# Side-chain choices in a minibinder against phosphotransferase system protein IIA

How can a small helical protein cover exposed hydrocarbon while accommodating the charged and polar groups around it? This site on bacterial phosphotransferase system protein IIA posed that problem, with leucine and isoleucine side chains lying among acidic loops and basic helices. All structures and binding effects described here were predicted by computation, and none was measured in a laboratory.

Target sequence: MTITRFLLPEDIVADLMSRKKEEVLAELAARIELRQPEIGRAELLKILLERERLGSTGIGDGVAIPHGKVKNAKELMLVFGRSLAGVDFNSLDGRPAQLFFLLVAPDQAVGEHLKMLARISRILKDSTTRKRLLDAPDAATVYNVIKEQDSSY

Starting binder, 63 residues: MTEAVKRFVERLKRLYREYKARGEDLVKMPVDDELFEEMFFGDWTPQESKDVFRETKKFIASQ

The predicted pose of the binder on its target:
């Protein structure tokens, strides 16, 4: 199971426009809607916000991994977003989040999505990888950094 | 706060202090993948999830 199986080059938002937590989640959810229109962005946003209320998915070091299960998702889907300015995400370490990996999984997913979330977090735990993602000039470079790290695991 | 939450938080604090004592300031994230996975994806009730996050964040802030 690899990240690039579920993350397409067009699912990279190299420059998120939004400055607030809910708006960033809405921006990412819109990309899921583009990929599978049957998943409405408003309903997905509601699911993501409900998960955030249990404890932020801002894991620290500028990284957030918002996620949720969606009844009608046909497959596991990933979206990557970057905010160079950073977003107050109520992260574990109190710092702004700059790198976002949204994961949407089918409602009946058992453990597959958990393995993917763990893989994403392990890759983003590497400070060199985070620096390369933040320094990337465009979406294509972001995608290639992710692809390279995904190949190494 | 349940006993499961208390045990988890104490385990996280212990590992953090061990790393800090060795000069390894890993203050921002759980120190191993199993702890991280348990924190964010474990079989917590909604209230347990809130308690785990709150206590961990409070501990990190106090360091």
């Amino acid at each position: 199971m690899t990240i690039t199986r579920f993350l397409l080059p067009e699912d990279i938002v190299a420059d998120l426009m939004s400055r607030k937590k809910e708006e960033v989640l809405a921006e990412l959810a819109a990309r899921i809607e583009l990929r599978q229109p049957e998943i409405g962005r408003a309903e997905l946003l509601k699911i993501l916000l409900e998960r955030e209320r249990l404890g932020s998915t801002g894991i620290g070091d500028g990284v957030a991994i918002p996620h949720g299960k969606v009844k009608n998702a046909k497959e596991l889907m990933l979206v990557f977003g970057r905010s160079l300015a950073g977003v107050d995400f109520n992260s574990l370490d109190g710092r702004p989040a700059q790198l976002f990996f949204l994961l949407v999984a089918p409602d009946q997913a058992v453990g597959e999505h958990l393995k993917m979330l763990a893989r994403i977090s392990r890759i983003l735990k590497d400070s060199t990888t985070r620096k390369r993602l933040l320094d990337a000039p465009d979406a294509a470079t972001v995608y290639n950094v992710i692809k390279e790290q995904d190949s190494s695991y | 706060m349940t006993e499961a939450v208390k045990r988890f938080v104490e385990r996280l604090k212990r590992l953090y202090r061990e790393y800090k004592a060795r000069g390894e300031d890993l203050v921002k994230m759980p120190v191993d993948d199993e702890l991280f996975e348990e924190m964010f994806f474990g079989d917590w009730t909604p209230q347990e999830s809130k308690d785990v996050f709150r206590e961990t964040k409070k501990f990190i802030a106090s360091q």

Each variant was made from, and compared with, the best design up to that point, called the reference.

## 1. K28M/K57N

With K28M/K57N in place, the binder was predicted to underperform the starting design by a wide margin. Binder K28, in helix 2, had rested on target D61, near the like charge of R95. Binder K57, in helix 4, had hydrogen-bonded to target N90 and touched L92. The variant could not be placed reliably on the target, so its contacts offered no explanation, and both lysines stayed.

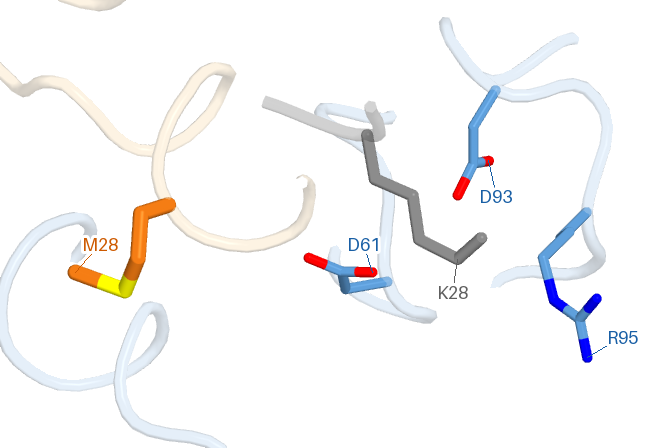
K28M overlaid on the earlier design's pose near target D61, D93 and R95, with the old side chain gray, the new one orange and target residues blue. Dashes in these pictures mark polar contacts in a single prediction; only those that persist from model to model count as bonds in the text.

## 2. P30L

Against the reference, P30L won by a large margin on predicted binding. The helix 2 proline had made no lasting target contact, and leucine only grazed target I59 and L92. More happened nearby: binder D25 gained contact with target D61 and a salt bridge to R130, while the backbone of binder L26 hydrogen-bonded to target D61. Proline restricts backbone geometry and lacks an amide hydrogen, so removing it may have let this segment settle against the target. This variant became the reference.

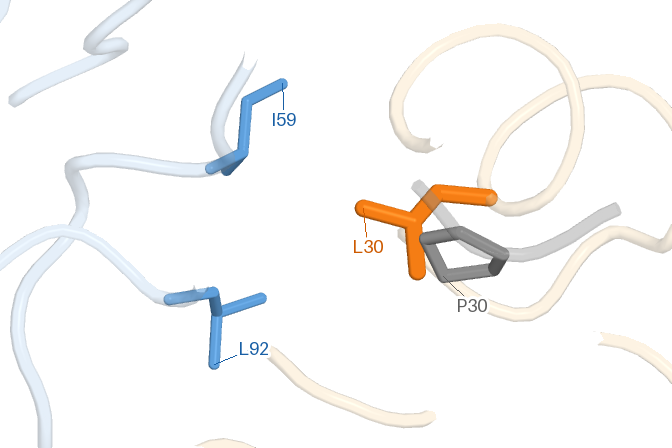
P30L beside target I59 and L92.

## 3. F41Q

The computed effect of F41Q on binding was neutral. In binder helix 3, glutamine kept the phenylalanine's contacts with target L114 and L117 but lost H67. Its methylene groups may have covered enough of the leucines to stand in for the ring. The reference kept F41.

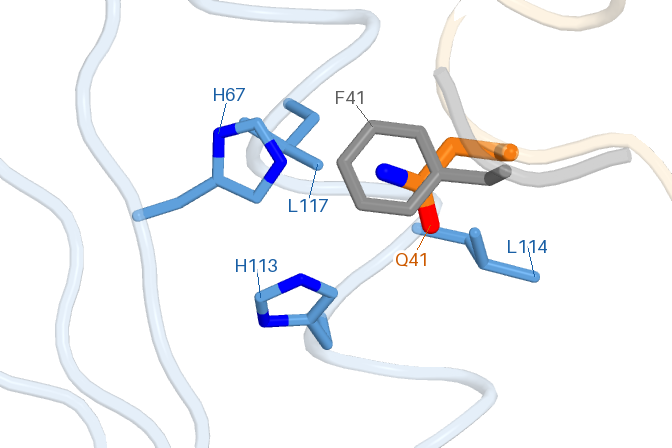
F41Q with target H67, H113, L114 and L117.

## 4. L26K/F53Q

Carrying L26K/F53Q, the binder fell far below the reference in predicted binding. Binder L26, in helix 2, had touched target D93 besides bonding to D61. Binder F53, in helix 4, had lain across target G55, S56, N90 and L92. Losing that broad ring could have been costly, but no dependable binding arrangement emerged and neither replacement was tested alone. Both were dropped.

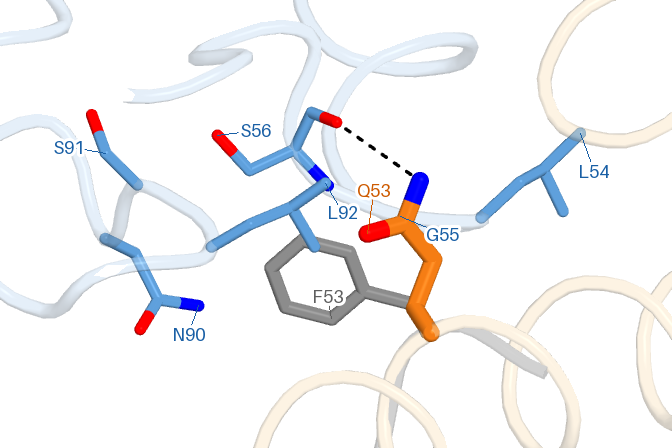
F53Q near target G55, S56, N90 and L92.

## 5. E34G/F36L

Against the reference, E34G/F36L was predicted to win on binding. Binder position 34, in a loop, had no persistent target contact before or after. In helix 3, F36 had touched target I59, I65, L117 and S121, whereas leucine reached only I59. Binder V31 lost target R122, but binder F40 gained target T57, H67 and L117. A smaller neighbor, a more flexible loop or both may have helped that ring seat itself. The pair was carried forward alongside P30L.

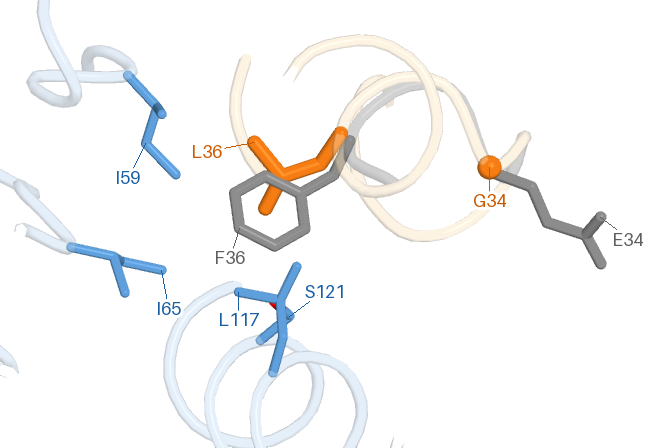
F36L and E34G with target I59, I65, L117 and S121.

## 6. V27E/F41W

The modelled effect of V27E/F41W on binding was strongly detrimental. Binder V27, in helix 2, had nestled against target I59, D61, V63 and K125. Glutamate hydrogen-bonded to the target's D61 backbone, but gave up I59 and V63 and brought negative charge near D61 and D93. Binder D25 and L26 also lost their hold on target D61. Since tryptophan kept the partners of binder F41, repulsion and lost packing at position 27 seemed the likelier cause, though unproven. Neither replacement was kept.

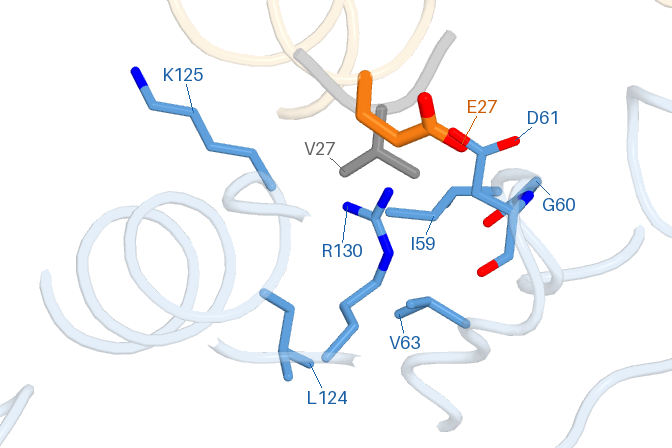
V27E among target I59, D61, V63 and K125.

## 7. V31M

With V31M in place, the binder matched the reference in predicted binding. The longer side chain in helix 2 retained target S121 and K125 and also reached L124, while contacts elsewhere were both gained and lost. The extra reach brought no evident benefit, and V31 stayed.

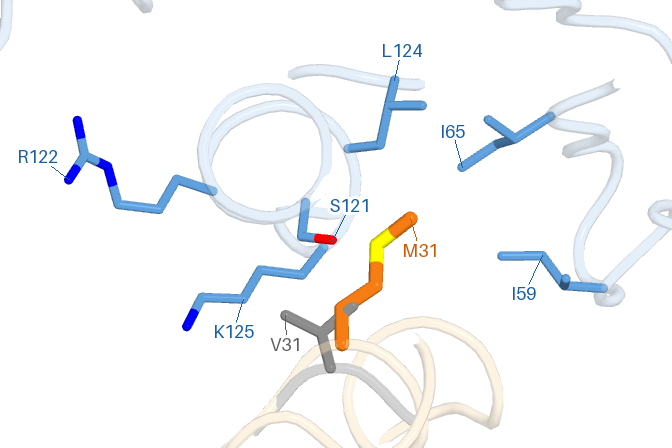
V31M beside target S121, L124 and K125.

## 8. L26R/L36F

Against the reference, L26R/L36F lost heavily on computed binding. Arginine formed salt bridges with target D61 and D93 in place of the backbone hydrogen bond to D61. Meanwhile, binder D25 lost target D61, and binder V27 lost target V63. Phenylalanine regained its earlier contacts with target I65, L117 and S121. Either replacement may have shifted the surrounding fit, a reminder that attractive local contacts need not improve a whole interface. The reference stood.

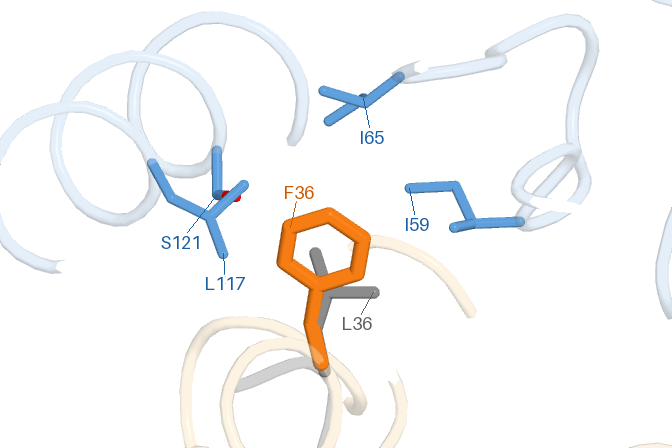
L36F with target I59, I65, L117 and S121.

## 9. F40L

The predicted effect of F40L on binding was neutral. The ring in binder helix 3 had touched target T57, I59, H67 and L117, and leucine kept only H67. The contacts did not explain the tie, which cautioned against crediting that ring for the gain in variant 5. F40 was retained.

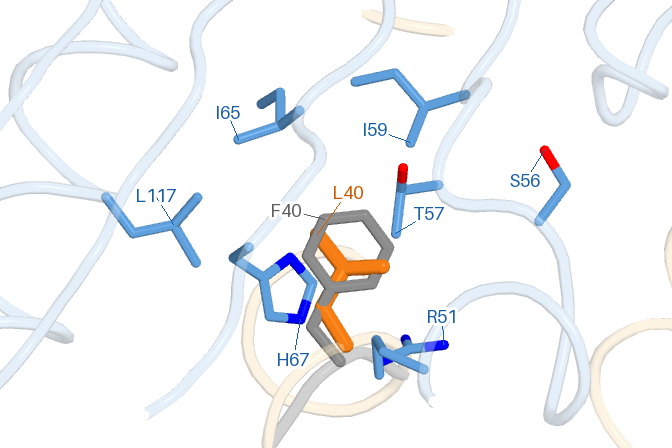
F40L among target T57, I59, H67 and L117.

## 10. V27A/F53H

With V27A/F53H, the binder was expected to perform about as well as the reference. Alanine lost target I59, V63 and K125 but preserved the backbone hydrogen bond to D61. Histidine still covered target G55, S56 and L92, and added hydrogen bonds to the backbones of S56 and N90. Both replacements may have been tolerated, or a gain may have offset a loss. Neither was adopted.

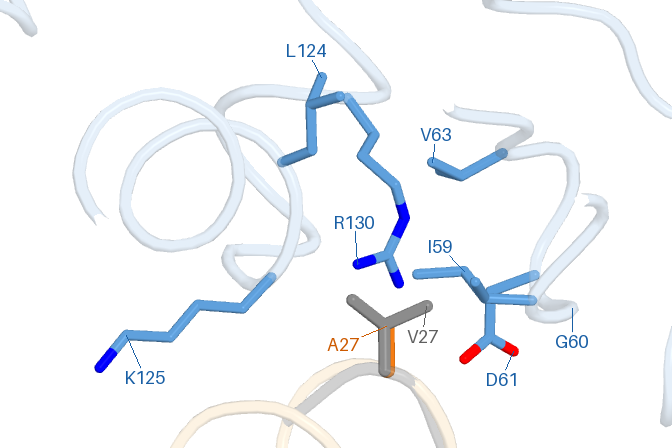
V27A near target I59, D61, V63 and K125.

## 11. V27I/K50R

Against the reference, V27I/K50R likely tied on predicted binding. Isoleucine kept the valine's interactions and added target L124. In helix 4, arginine preserved the lysine's packing and backbone-to-backbone hydrogen bond with target L54. Each replacement conserved its position's chemical character, consistent with the tie, and the reference was unchanged.

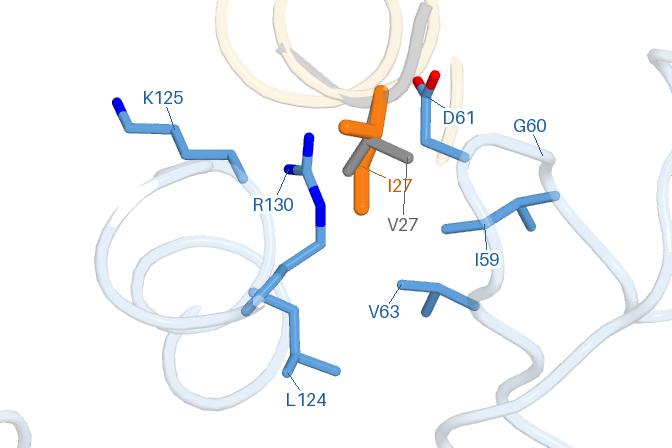
V27I with target I59, D61, V63, L124 and K125.

## 12. K57I

The effect of K57I on modelled binding was neutral. Isoleucine could not hydrogen-bond to target N90 but still leaned on L92. Binder F53 also lost target N90, while binder L26 gained target D93 and binder S49 bonded to the backbone of target L54. The lysine's hydrogen bond thus appeared dispensable in this design, although K57 stayed.

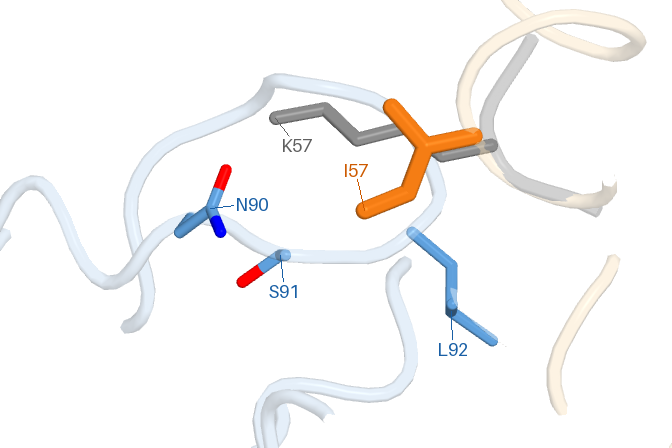
K57I beside target N90, S91 and L92.

## 13. F41H/S49N

With F41H/S49N in place, the binder was computed to match the reference. Histidine hydrogen-bonded to target H113 and kept L114 but lost H67 and L117, possibly an even exchange of packing for polar bonding. In helix 4, asparagine touched target L54 as serine had. The pair was not carried forward.

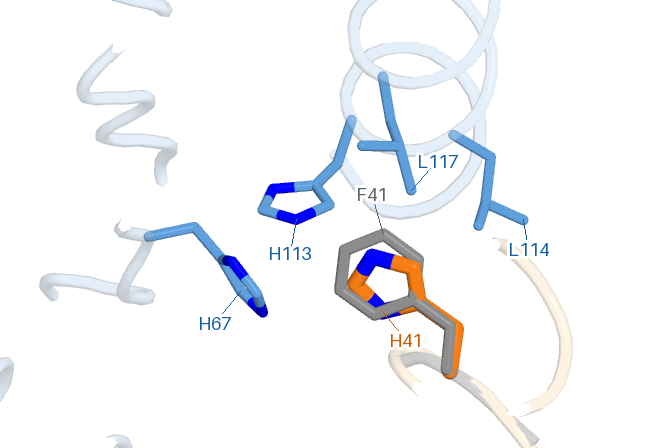
F41H near target H67, H113, L114 and L117.

## 14. K50R

Against the reference, K50R alone gave a predicted tie on binding. Both side chains lay against target L54, and the hydrogen bond between the backbones persisted. Such a bond uses no side-chain atoms, which plausibly explained the tolerance here and in variant 11. K50 remained.

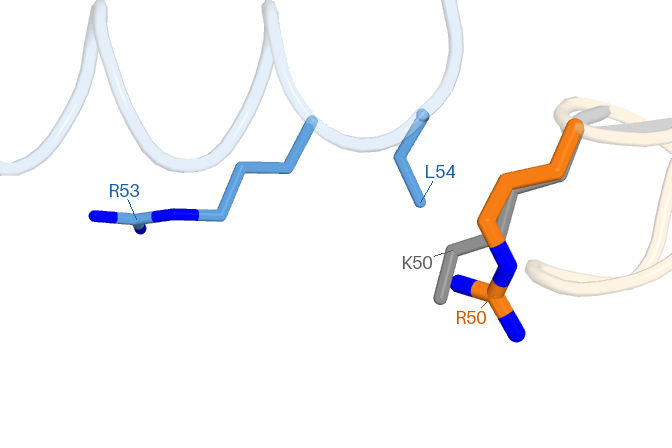
K50R beside target R53 and L54.

## 15. M39D

The predicted effect of M39D on binding was detrimental. Methionine in binder helix 3 had packed against target L92, whereas aspartate found no stable partner. Neighboring binder F40 traded target T57, I59 and H67 for L92. A short, charged side chain was probably a poor substitute for hydrocarbon beside that leucine, and M39 was kept.

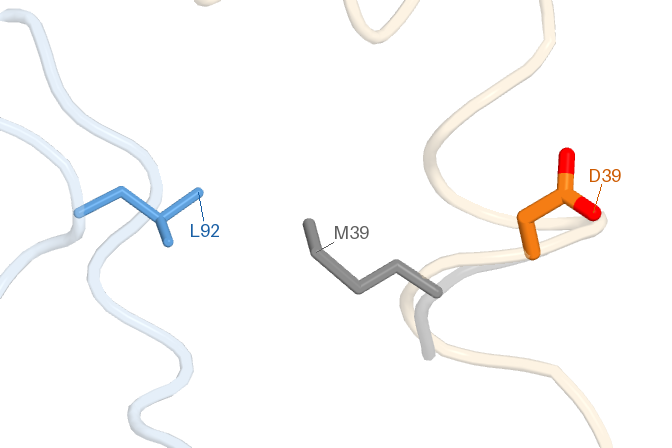
M39D near target L92.

## 16. L26H/V27E

With L26H/V27E in place, the binder was predicted to underperform the reference badly. Histidine only brushed target D93, and both positions lost their backbone hydrogen bonds to target D61. Glutamate again sat near the negative charges of target D61 and D93, and binder D25 lost its salt bridge to target R130. The resemblance to variant 6 suggested repulsion, although V27E was never tested alone. Both replacements were discarded.

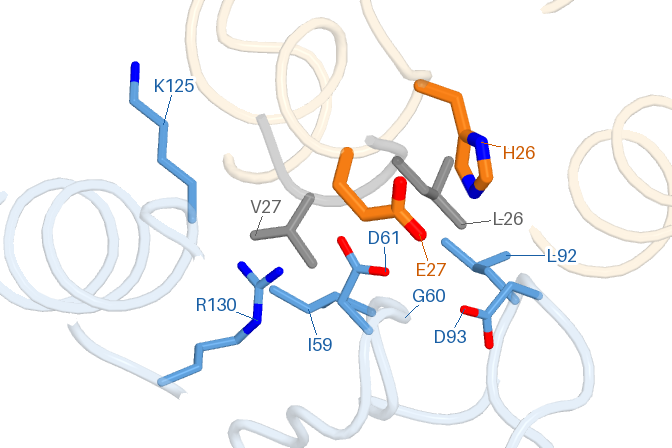
V27E and L26H with target D61, D93 and R130.

## What the target wants from a binder

The best design was variant 5, carrying P30L/E34G/F36L, and it was predicted to bind far better than the start.

Final sequence: MTEAVKRFVERLKRLYREYKARGEDLVKMLVDDGLLEEMFFGDWTPQESKDVFRETKKFIASQ

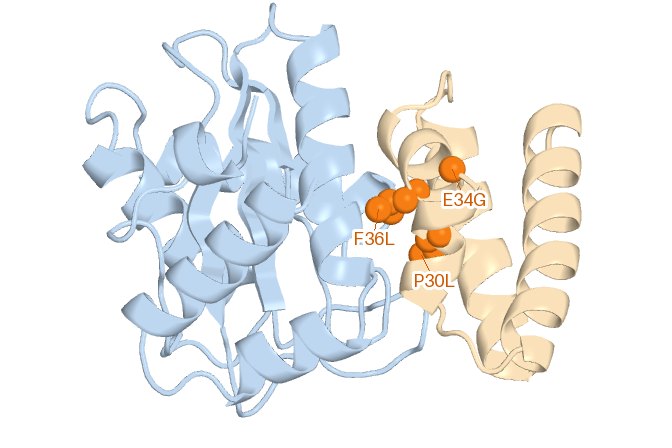
The final complex, with the target pale blue, the binder pale orange and side chains that differ from the start as orange spheres.

In binder helix 2, the predictions favored leucine over proline at 30 and backbone hydrogen bonds from 26 and 27 to target D61. Leucine at 26 and a nonpolar residue at 27 suited this arrangement, flanked by salt bridges from binder D25 and D32 to target R130 and K125, respectively. Further along, they favored G34 paired with L36, while binder positions 40 and 41 accepted some uncharged alternatives to phenylalanine.

Binder M39, F53, T56, K57 and I60 surrounded target L92, and binder S49 and K50 held target L54. Here the predictions favored a hydrophobic side chain at 39 and, less certainly, a ring at 53. They disfavored aspartate at 39 and, on the evidence of paired replacements only, glutamate at 27, lysine, arginine or histidine at 26, and the combination K28M/K57N.